User: Which surface of the target does this antibody Fv cover? The target is single-stranded DNA-binding protein from Selenomonas.

Target sequence: MSINNCTISGRLTKDVECRMTQSGKSVAAFTLACDRRKRKDAPPDAPTADFINCVAWDKLAQTIGNYCGKGKEIAIEAHLQSRSYEDKHGVKRYVTEAVLERMEFCGKKDDGGAPGGNGYENNDPRFATPVPDEEIPF

Starting Fv: VH: QVQLQQPGAELVKPGASVKLSCKASGYTFTDHPIHWVKQRPGRGLEWIGRINTQNGSAKYNEKFKSKATLTVDKPSSTAYMQLSSLTSEDSAVYYCARLAGPEIFALGYWGQGTTVTVSS VL: QAVVTQESALTTSPGETVTLTCRSSTGAVTDSHEANWVQEKPDHLFTGLIGGTSDRVPGVPARFSGSLIGNKAALTITGAQTEDEAIYFCALQINNLWVFGGGTKLTVL

Here is the predicted structure of the unmutated complex.
């Protein structure tokens, strides 16, 4: 019964599809780009966002698949979950994902001039799309 | 009150294209995707696709990928479906529809439909 | 190539309880299919009744309920009324696509 909470907001980095697992559950895997606070002394090439791997299940997955796509801003309450897998060389790898428990749309468009600052694409090798698999976390 | 307004009829020639409109009112257009459905007499309903009204990304039933093109015009709160290379098989009533909301995955709101007649 | 199958026609009387069913060729219908029930009345008047298996669209009368029965989605009308005479379509979301059934014509005599 440890404390394990994650509350973040960000923009989806690409369109996402809700998929059905082999057991018949709905799942959506996606990445949120979460803007960082700008430091005054940051180099010009310093990262300006964190890319957080997210997983949604059941109704939340359906909401993501039906209502969300690249550029959509959402806020989530989640818990972090670690899972492991073996790569093709037998090396154990770990991935950490935010497993959604609630979401809200952040769709108010009254800020007048700030484009979403999420210019990041999924071709950034540090923050590629979540590892896809049929082994879906619970 | 959510409303989806469609023109009642379109008469078109074989081989031509037609662009069907669906004007939304009573809600924030970019908050809800628009779905398109085809009805032929005795054939029931076929889902054509849907368009994300915020980013313009569309998903299609594979049967209609080469037939239909979905677009939106945000300023006018209007979704469009263009049907190309029309044949008699395209004669049908075409509906736009919207889900009731992000927590109720029901196709709750429908336009009146546009009857497309392909006639030489 | 999923096929969704419904009864072609059912007859009931005012006050009776009637159940329409919706079957998928791909296997059992589950909550992940987001089963929808849509009513068509004369002159192409479509109204969504239920989605997500059992979630009633606001304004839909309480006599309409949705459920899973066995391997099928079901629409139950408890205490059918003469105005419930219509065609009822089921739709299932399968692999992120919507698939409609052929429709059930309900007659209320």
């Amino acid at each position: 019964m440890s404390i394990n909470n994650c509350t973040i907001s960000g923009r989806l980095t690409k369109d996402v599809e809700c998929r059905m697992t082999q057991s018949g559950k709905s799942v959506a895997a996606f990445t949120l780009a979460c803007d960082r606070r700008k430091r005054k002394d940051a180099p010009p090439d310093a990262p300006t966002a964190d890319f957080i791997n997210c997983v949604a299940w059941d109704k939340l997955a359906q909401t993501i698949g039906n209502y969300c796509g690249k550029g959509k801003e959402i806020a989530i309450e989640a818990h972090l979950q670690s899972r492991s897998y073996e790569d093709k060389h037998g090396v154990k790898r770990y991935v950490t994902e935010a497993v959604l428990e609630r979401m809200e749309f952040c769709g108010k468009k009254d800020d007048g001039g700030a484009p979403g600052g999420n210019g990041y694409e999924n071709n950034d090798p540090r923050f590629a799309t979540p590892v896809p698999d049929e082994e879906i976390p619970f | 009150q959510v409303q989806l307004q469609q023109p009642g009829a379109e008469l078109v020639k074989p081989g031509a294209s037609v662009k069907l409109s669906c004007k939304a009112s009573g809600y924030t257009f970019t908050d809800h995707p628009i779905h398109w459905v085809k009805q032929r007499p005795g054939r029931g309903l076929e889902w054509i696709g849907r368009i994300n009204t915020q980013n313009g990304s569309a998903k299609y039933n594979e049967k209609f990928k080469s037939k239909a093109t979905l677009t939106v015009d945000k300023p006018s709160s209007t979704a469009y479906m263009q049907l190309s290379s029309l044949t008699s098989e395209d004669s049908a009533v075409y509906y736009c529809a919207r889900l009731a909301g992000p927590e109720i995955f029901a196709l709750g709101y429908w336009g009146q439909g546009t009857t497309v007649t392909v006639s030489s | 190539q999923a096929v969704v199958t419904q009864e072609s026609a059912l007859t009931t009387s005012p006050g009776e309880t009637v159940t329409l069913t919706c079957r998928s060729s791909t296997g059992a219908v589950t909550d992940s299919h987001e089963a929808n029930w849509v009513q068509e009345k004369p002159d192409h008047l479509f109204t969504g009744l239920i989605g997500g298996t059992s979630d009633r669209v606001p304004g839909v009368p309480a006599r309409f309920s949705g459920s899973l029965i066995g391997n099928k989605a079901a629409l139950t009308i408890t205490g059918a009324q003469t105005e419930d005479e219509a065609i009822y379509f089921c739709a299932l979301q399968i692999n992120n696509l919507w698939v409609f059934g052929g429709g059930t014509k309900l007659t209320v005599l």

Expert: It covers a helical face formed by target Lys59, Gln62, Thr63, Asn66 and Tyr67, and reaches neighboring loop and strand residues, including target Asp15, Glu17 and Met20. All structures and binding outcomes here are computed predictions, not laboratory measurements. Binder residues are labelled heavy or light and numbered sequentially along each chain.

User: How would binding shift with light Ser32→Gly?

Expert: It is predicted to strengthen. The serine's hydrogen bond to the target Gly24 backbone goes, but light Thr30 takes over that bond and packs there too. Glycine keeps the backbone bond to target Gln62. Removing the side chain may let the loop settle closer. This mutant becomes the parent, the design on which further substitutions are made.

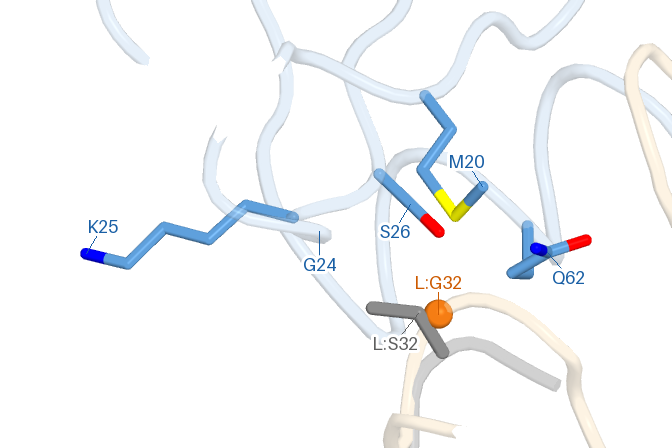
Light Ser32→Gly near target Met20, Gly24 and Gln62, with the old side chain gray, the new residue orange and the target blue. Dashes in these pictures mark polar contacts in a single prediction; the text counts only contacts that most of the models share.

User: What's the verdict on heavy Asn55→Thr?

Expert: Unfavorable: much weaker predicted binding. Asparagine hydrogen-bonds to target Asp15 and the target Lys70 backbone, whereas threonine only grazes that lysine, and the Fv shifts. The shorter, branched side chain probably cannot bridge both partners.

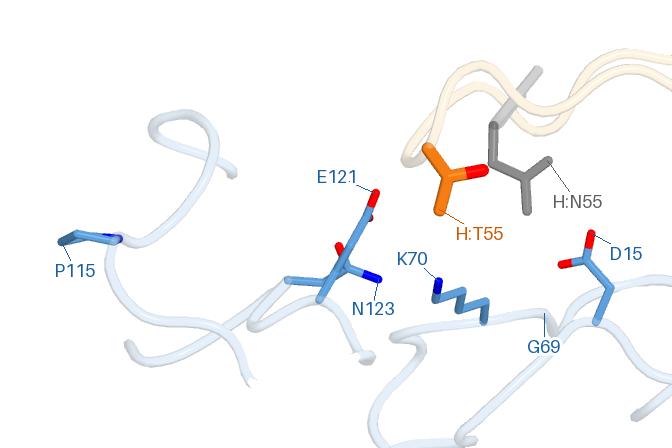
Heavy Asn55→Thr beside target Asp15, Gly69 and Lys70.

User: Would a mutant with heavy Leu99→Ile, Pro102→Glu and Phe105→Asn plus light Gln93→Tyr bind more weakly than the parent, or more strongly?

Expert: Far more weakly, by prediction, with no reliable placement on the target. In the parent, these heavy residues cover the target helix from Lys59 to Tyr67, and light Gln93 hydrogen-bonds to target Asn66. Losing nonpolar cover may be costly, but no single substitution can be blamed.

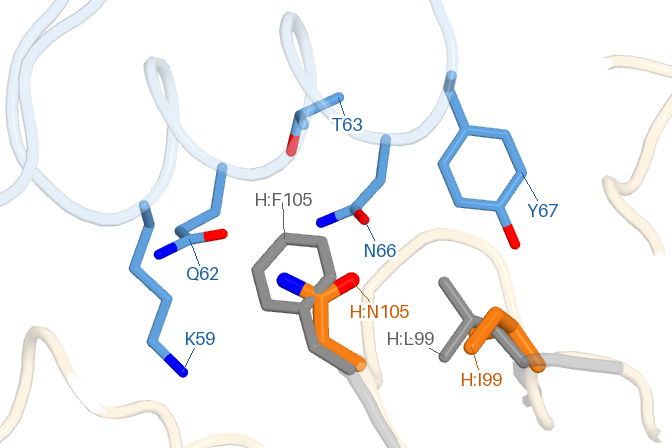
Heavy Phe105→Asn and Leu99→Ile, overlaid on the parent's pose, near target Gln62, Thr63, Asn66 and Tyr67.

User: Does heavy Ser57→Asp hurt or help?

Expert: It is predicted to hurt. Serine hydrogen-bonds to target Asp15, while aspartate puts a second negative charge beside it, and heavy Asn55 loses its bond there too. Repulsion is the likely cause, although light-chain contacts also rearrange.

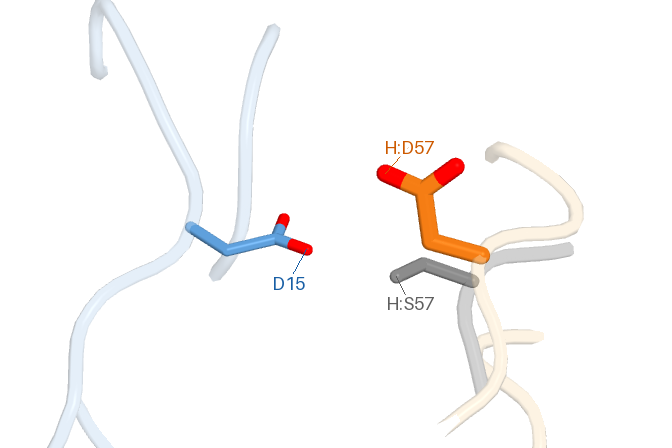
Heavy Ser57→Asp beside target Asp15.

User: How would binding change with heavy Leu99→Glu and Phe105→Ser plus light Glu34→Asp and Asn96→Ser?

Expert: It is expected to weaken sharply. Heavy Glu99 gains a hydrogen bond to target Asn66 but stops packing against target Tyr67. Heavy Ser105 gives up the ring's packing along the helix, and light Ser96 keeps only a bond to the target Cys18 backbone. Light Asp34 still rests against target Gln62. The combined loss of packing plausibly outweighs the new bond.

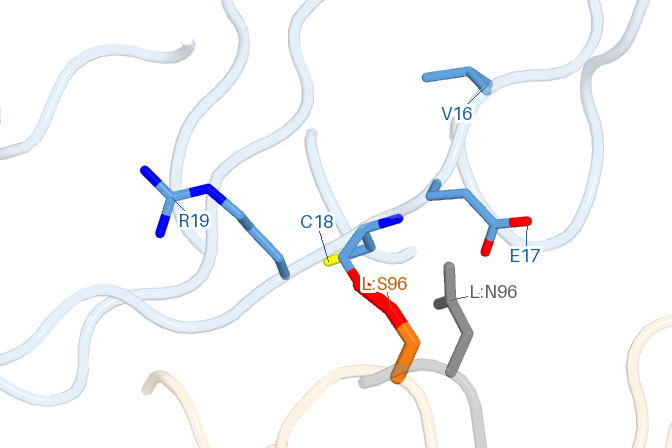
Light Asn96→Ser beside target Val16, Glu17, Cys18 and Arg19.

User: What's the verdict on heavy Asp31→Tyr?

Expert: Indifferent: no real predicted change. Aspartate just brushes target Tyr67, and tyrosine lies against target Ala114 in a shifted pose. That seemingly peripheral contact brings no advantage, so the parent stays.

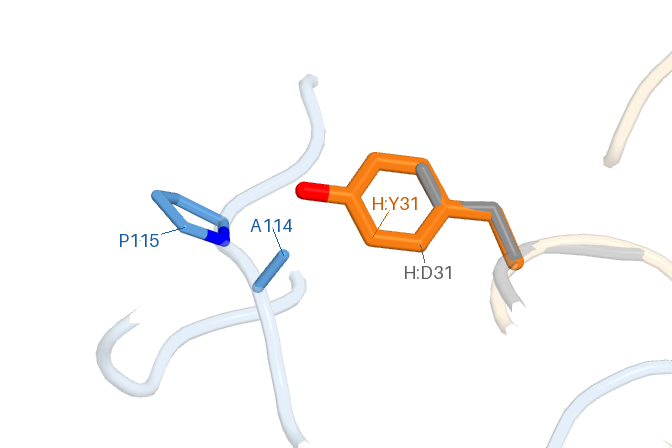
Heavy Asp31→Tyr near target Ala114 and Pro115, with the parent overlaid on the new pose.

User: Would heavy Pro33→Thr with light Gly52→Leu, Asp55→Ile and Asn96→Gly make binding weaker or stronger?

Expert: Much weaker, the prediction suggests, and no trustworthy pose emerges. In the parent, heavy Pro33 sits against target Tyr67, light Asp55 forms a salt bridge with target Lys59, and light Asn96 holds target Glu17 and Cys18. Light Gly52 hardly makes contact. Several separate supports change at once, so their costs cannot be separated.

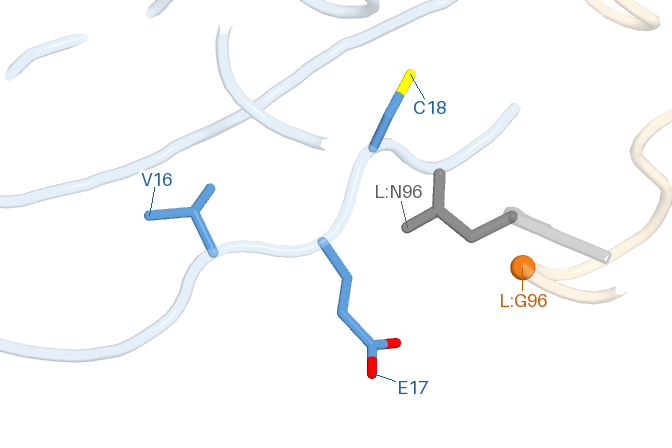
Light Asn96→Gly beside target Val16, Glu17 and Cys18.

User: Say whether light Gly52→Thr hurts or helps.

Expert: Neither, as modelled. Threonine only skims target Lys59 and Gln62. Elsewhere, heavy Phe105 and light Glu34 gain contact with target Asn66, while light Asn96 loses packing against target Cys18. These changes may cancel, and the substitution is not kept.

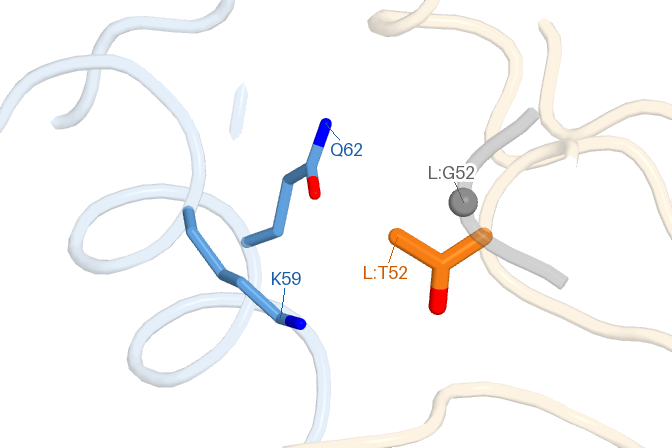
Light Gly52→Thr near target Lys59 and Gln62.

User: How would binding shift with light Gly32→Lys?

Expert: It is predicted to weaken greatly, leaving the Fv's placement uncertain. Glycine bonds to target Gln62 through its backbone. Since it also outperforms serine, a reasonable inference is that this spot has little room for a long, charged side chain.

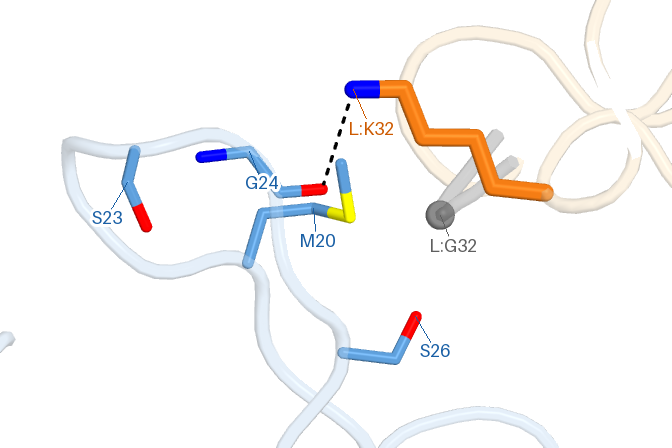
Light Gly32→Lys near target Met20, Ser23, Gly24 and Ser26.

User: What's the verdict on heavy Arg50→Tyr?

Expert: Unfavorable: far weaker computed binding, with no dependable pose. Arginine hydrogen-bonds to the backbone of target Gly65. A rigid aromatic ring probably cannot present a donor where the long, flexible arginine does.

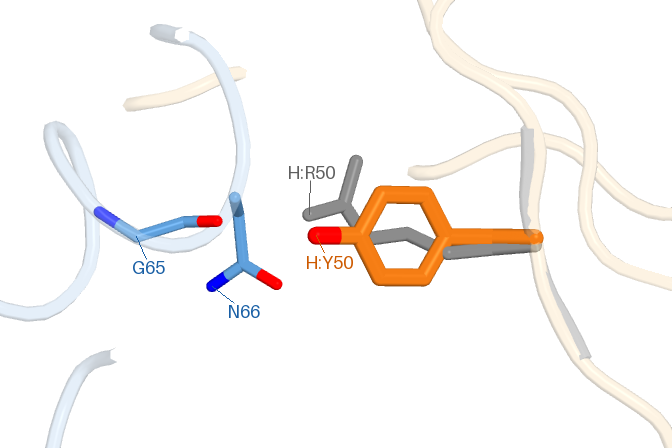
Heavy Arg50→Tyr, overlaid on the parent's pose, near target Gly65 and Asn66.

User: Would the heavy Asn52→Phe mutant bind more weakly than the parent, or more strongly?

Expert: Far more strongly, by prediction. Asparagine scarcely reaches target Cys68 and Gly69, whereas phenylalanine packs against both and against target Asp15, Asn66 and Tyr67. The ring appears to fill unused space at the end of the helix. As the pose adjusts, heavy Gln54 meets target Lys72 and the heavy Glu103 backbone bonds to target Lys59. The backbone bond to target Gln62 passes from light Gly32 to light Asp31. This is the new parent.

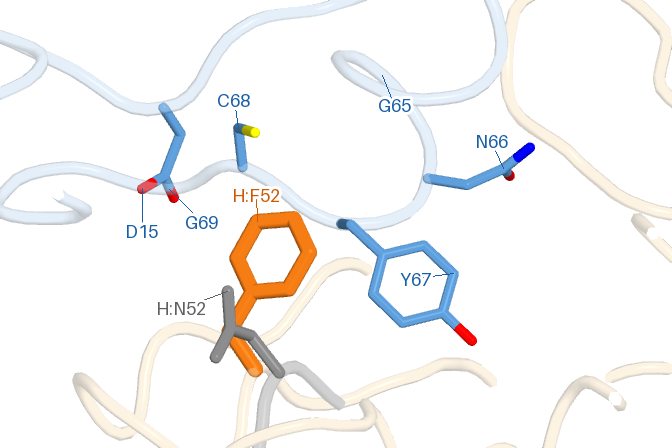
Heavy Asn52→Phe among target Asp15, Asn66, Tyr67, Cys68 and Gly69.

User: Does heavy Leu99→Phe hurt or help?

Expert: It is expected to hurt. Either side chain packs against target Asn66 and Tyr67, but with phenylalanine the Fv moves. Heavy Pro102 and Glu103 lose their backbone bonds to the helix, and light Glu34 trades its bond to target Asn66 for a salt bridge with target Lys59. Extra bulk in an already filled site may displace its neighbors.

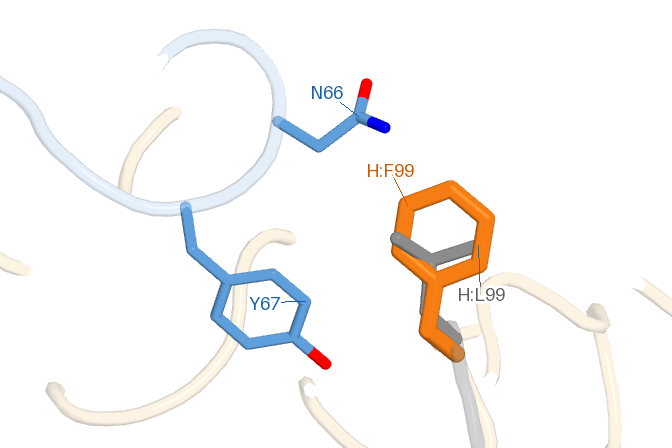
Heavy Leu99→Phe beside target Asn66 and Tyr67, with the parent overlaid on the new pose.

User: How would binding respond to heavy Asp31→Glu and Pro33→Leu plus light Asp31→Ser and Asn96→Gln?

Expert: It is predicted to fall steeply. In a shifted pose, heavy Leu33 lies against target Asn66 instead of Tyr67. Heavy His32 loses its hydrogen bond to that tyrosine, which heavy Glu31 merely brushes. Light Ser31 drops the backbone bond to target Gln62, though light Gln96 gains bonds to the backbones of target Val16 and Gly65. A looser hold around the tyrosine may outweigh those gains.

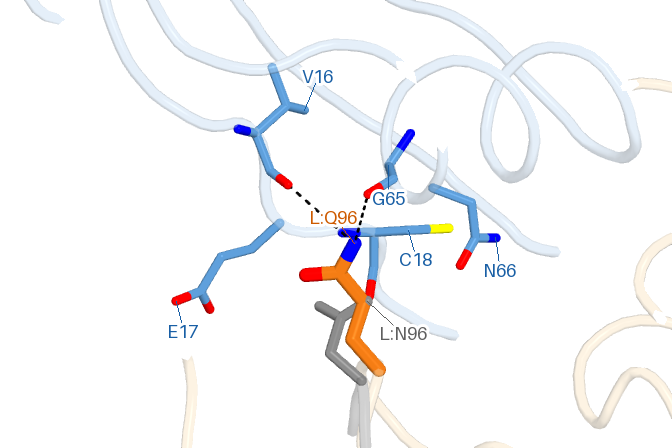
Light Asn96→Gln near target Val16, Glu17, Cys18 and Gly65.

User: What's the verdict on light Asp31→Glu?

Expert: Indifferent: about the same predicted binding. The bond to target Gln62 comes from the backbone and survives, which may explain why a longer acid is tolerated. Heavy Glu103 and Phe105 lose contacts with target Lys59 at no evident cost. The parent is unchanged.

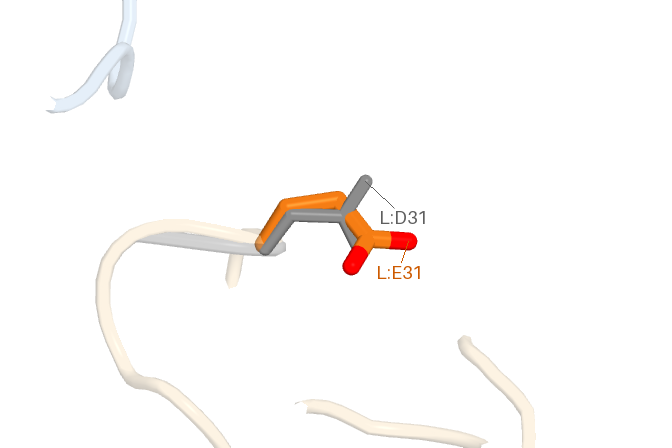
Light Asp31→Glu, with the parent overlaid on the new pose and no target residue near enough to draw.

User: Would heavy Lys59→Met, Leu99→Arg and Gly101→Arg plus light Gly32→Arg make binding weaker or stronger?

Expert: Far weaker, as computed. Methionine forfeits the salt bridge to target Glu17. The heavy arginines roughly preserve the old contacts, and light Arg32 gains some with target Met20, Gly24 and Gln62. However, the Fv shifts, and heavy Pro102, light Thr30 and light Asp31 lose hydrogen bonds. Crowding and the missing charge pair could both contribute.

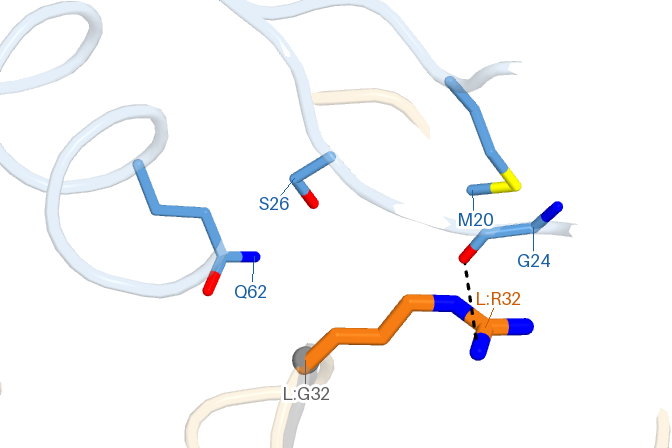
Light Gly32→Arg near target Met20, Gly24 and Gln62, with the parent overlaid on the new pose.

User: Say whether heavy Ala100→Tyr and Glu103→Asp plus light Glu34→Thr and Ile94→Tyr hurt or help.

Expert: Together they are predicted to help, though their own contacts do not explain why. Heavy Tyr100 only grazes target Tyr67, heavy Asp103 keeps the backbone bond to target Lys59, and light Tyr94 makes no lasting contact. Light Thr34 stays against target Gln62 but lacks glutamate's bond to target Asn66. The benefit may come from a shifted pose, in which light Asn95 meets target Glu17 and Arg19, and light Asn96 moves its packing from target Glu17 to Gly65. All four substitutions pass into the parent.

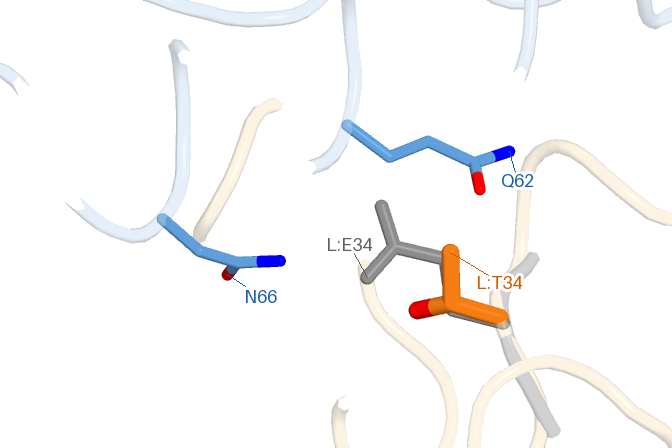
Light Glu34→Thr beside target Gln62 and Asn66.

User: How would binding shift with heavy Phe105→Lys?

Expert: It is expected to stay about level. Lysine still packs against target Gln62 and Thr63 and adds a hydrogen bond to the latter, while this position and heavy Asp103 both lose contact with target Lys59. Its long carbon chain may partly stand in for the ring. The parent keeps phenylalanine.

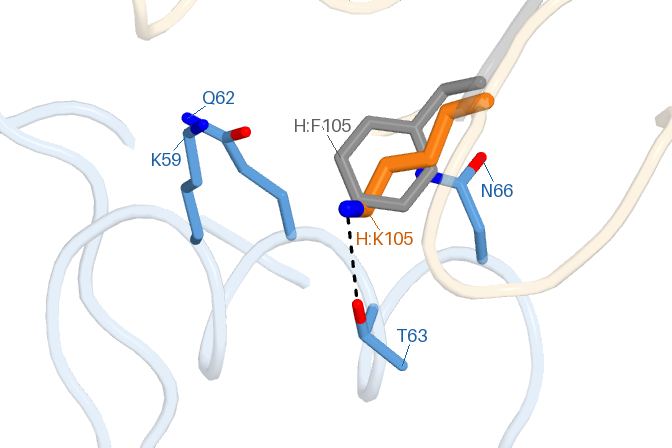
Heavy Phe105→Lys near target Lys59, Gln62, Thr63 and Asn66.

User: Which design comes out best overall?

Expert: The one carrying heavy Asn52→Phe, Ala100→Tyr and Glu103→Asp with light Ser32→Gly, Glu34→Thr and Ile94→Tyr. Its predicted binding is far stronger than the starting Fv's, and its interface is modelled with confidence.

Final Fv: VH: QVQLQQPGAELVKPGASVKLSCKASGYTFTDHPIHWVKQRPGRGLEWIGRIFTQNGSAKYNEKFKSKATLTVDKPSSTAYMQLSSLTSEDSAVYYCARLYGPDIFALGYWGQGTTVTVSS VL: QAVVTQESALTTSPGETVTLTCRSSTGAVTDGHTANWVQEKPDHLFTGLIGGTSDRVPGVPARFSGSLIGNKAALTITGAQTEDEAIYFCALQYNNLWVFGGGTKLTVL

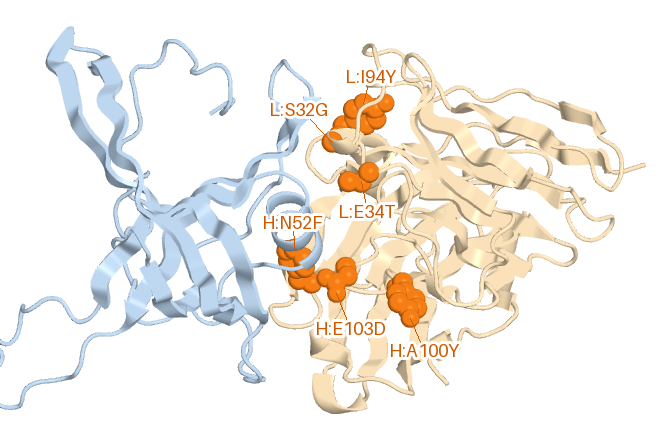
The final complex, with the target pale blue, the binder pale orange and side chains that differ from the start as orange spheres.

User: What does this target want from a binder?

Expert: The predictions favor snug packing around target Asn66 and Tyr67, with an aromatic ring at heavy 52, leucine at heavy 99, and heavy His32, Pro33 and Pro102 retained. Heavy 105 appears to need enough length to lie along target Gln62 and Thr63, which phenylalanine and lysine both supply. Near target Gly24, glycine fares best of the residues tried at light 32.

Around that core, they favor matched polar partners: neutral heavy Asn55 and Ser57 for target Asp15, and heavy Arg50 for the target Gly65 backbone. The salt bridges from heavy Lys59 to target Glu17 and from light Asp55 to target Lys59 look worth keeping, as do the hydrogen bonds of light Gln93 and Asn96, though these positions change only in combined mutants.

The predictions argue against negative charge beside target Asp15, long side chains at light 32, extra bulk at heavy 99, and replacing several established contacts at once.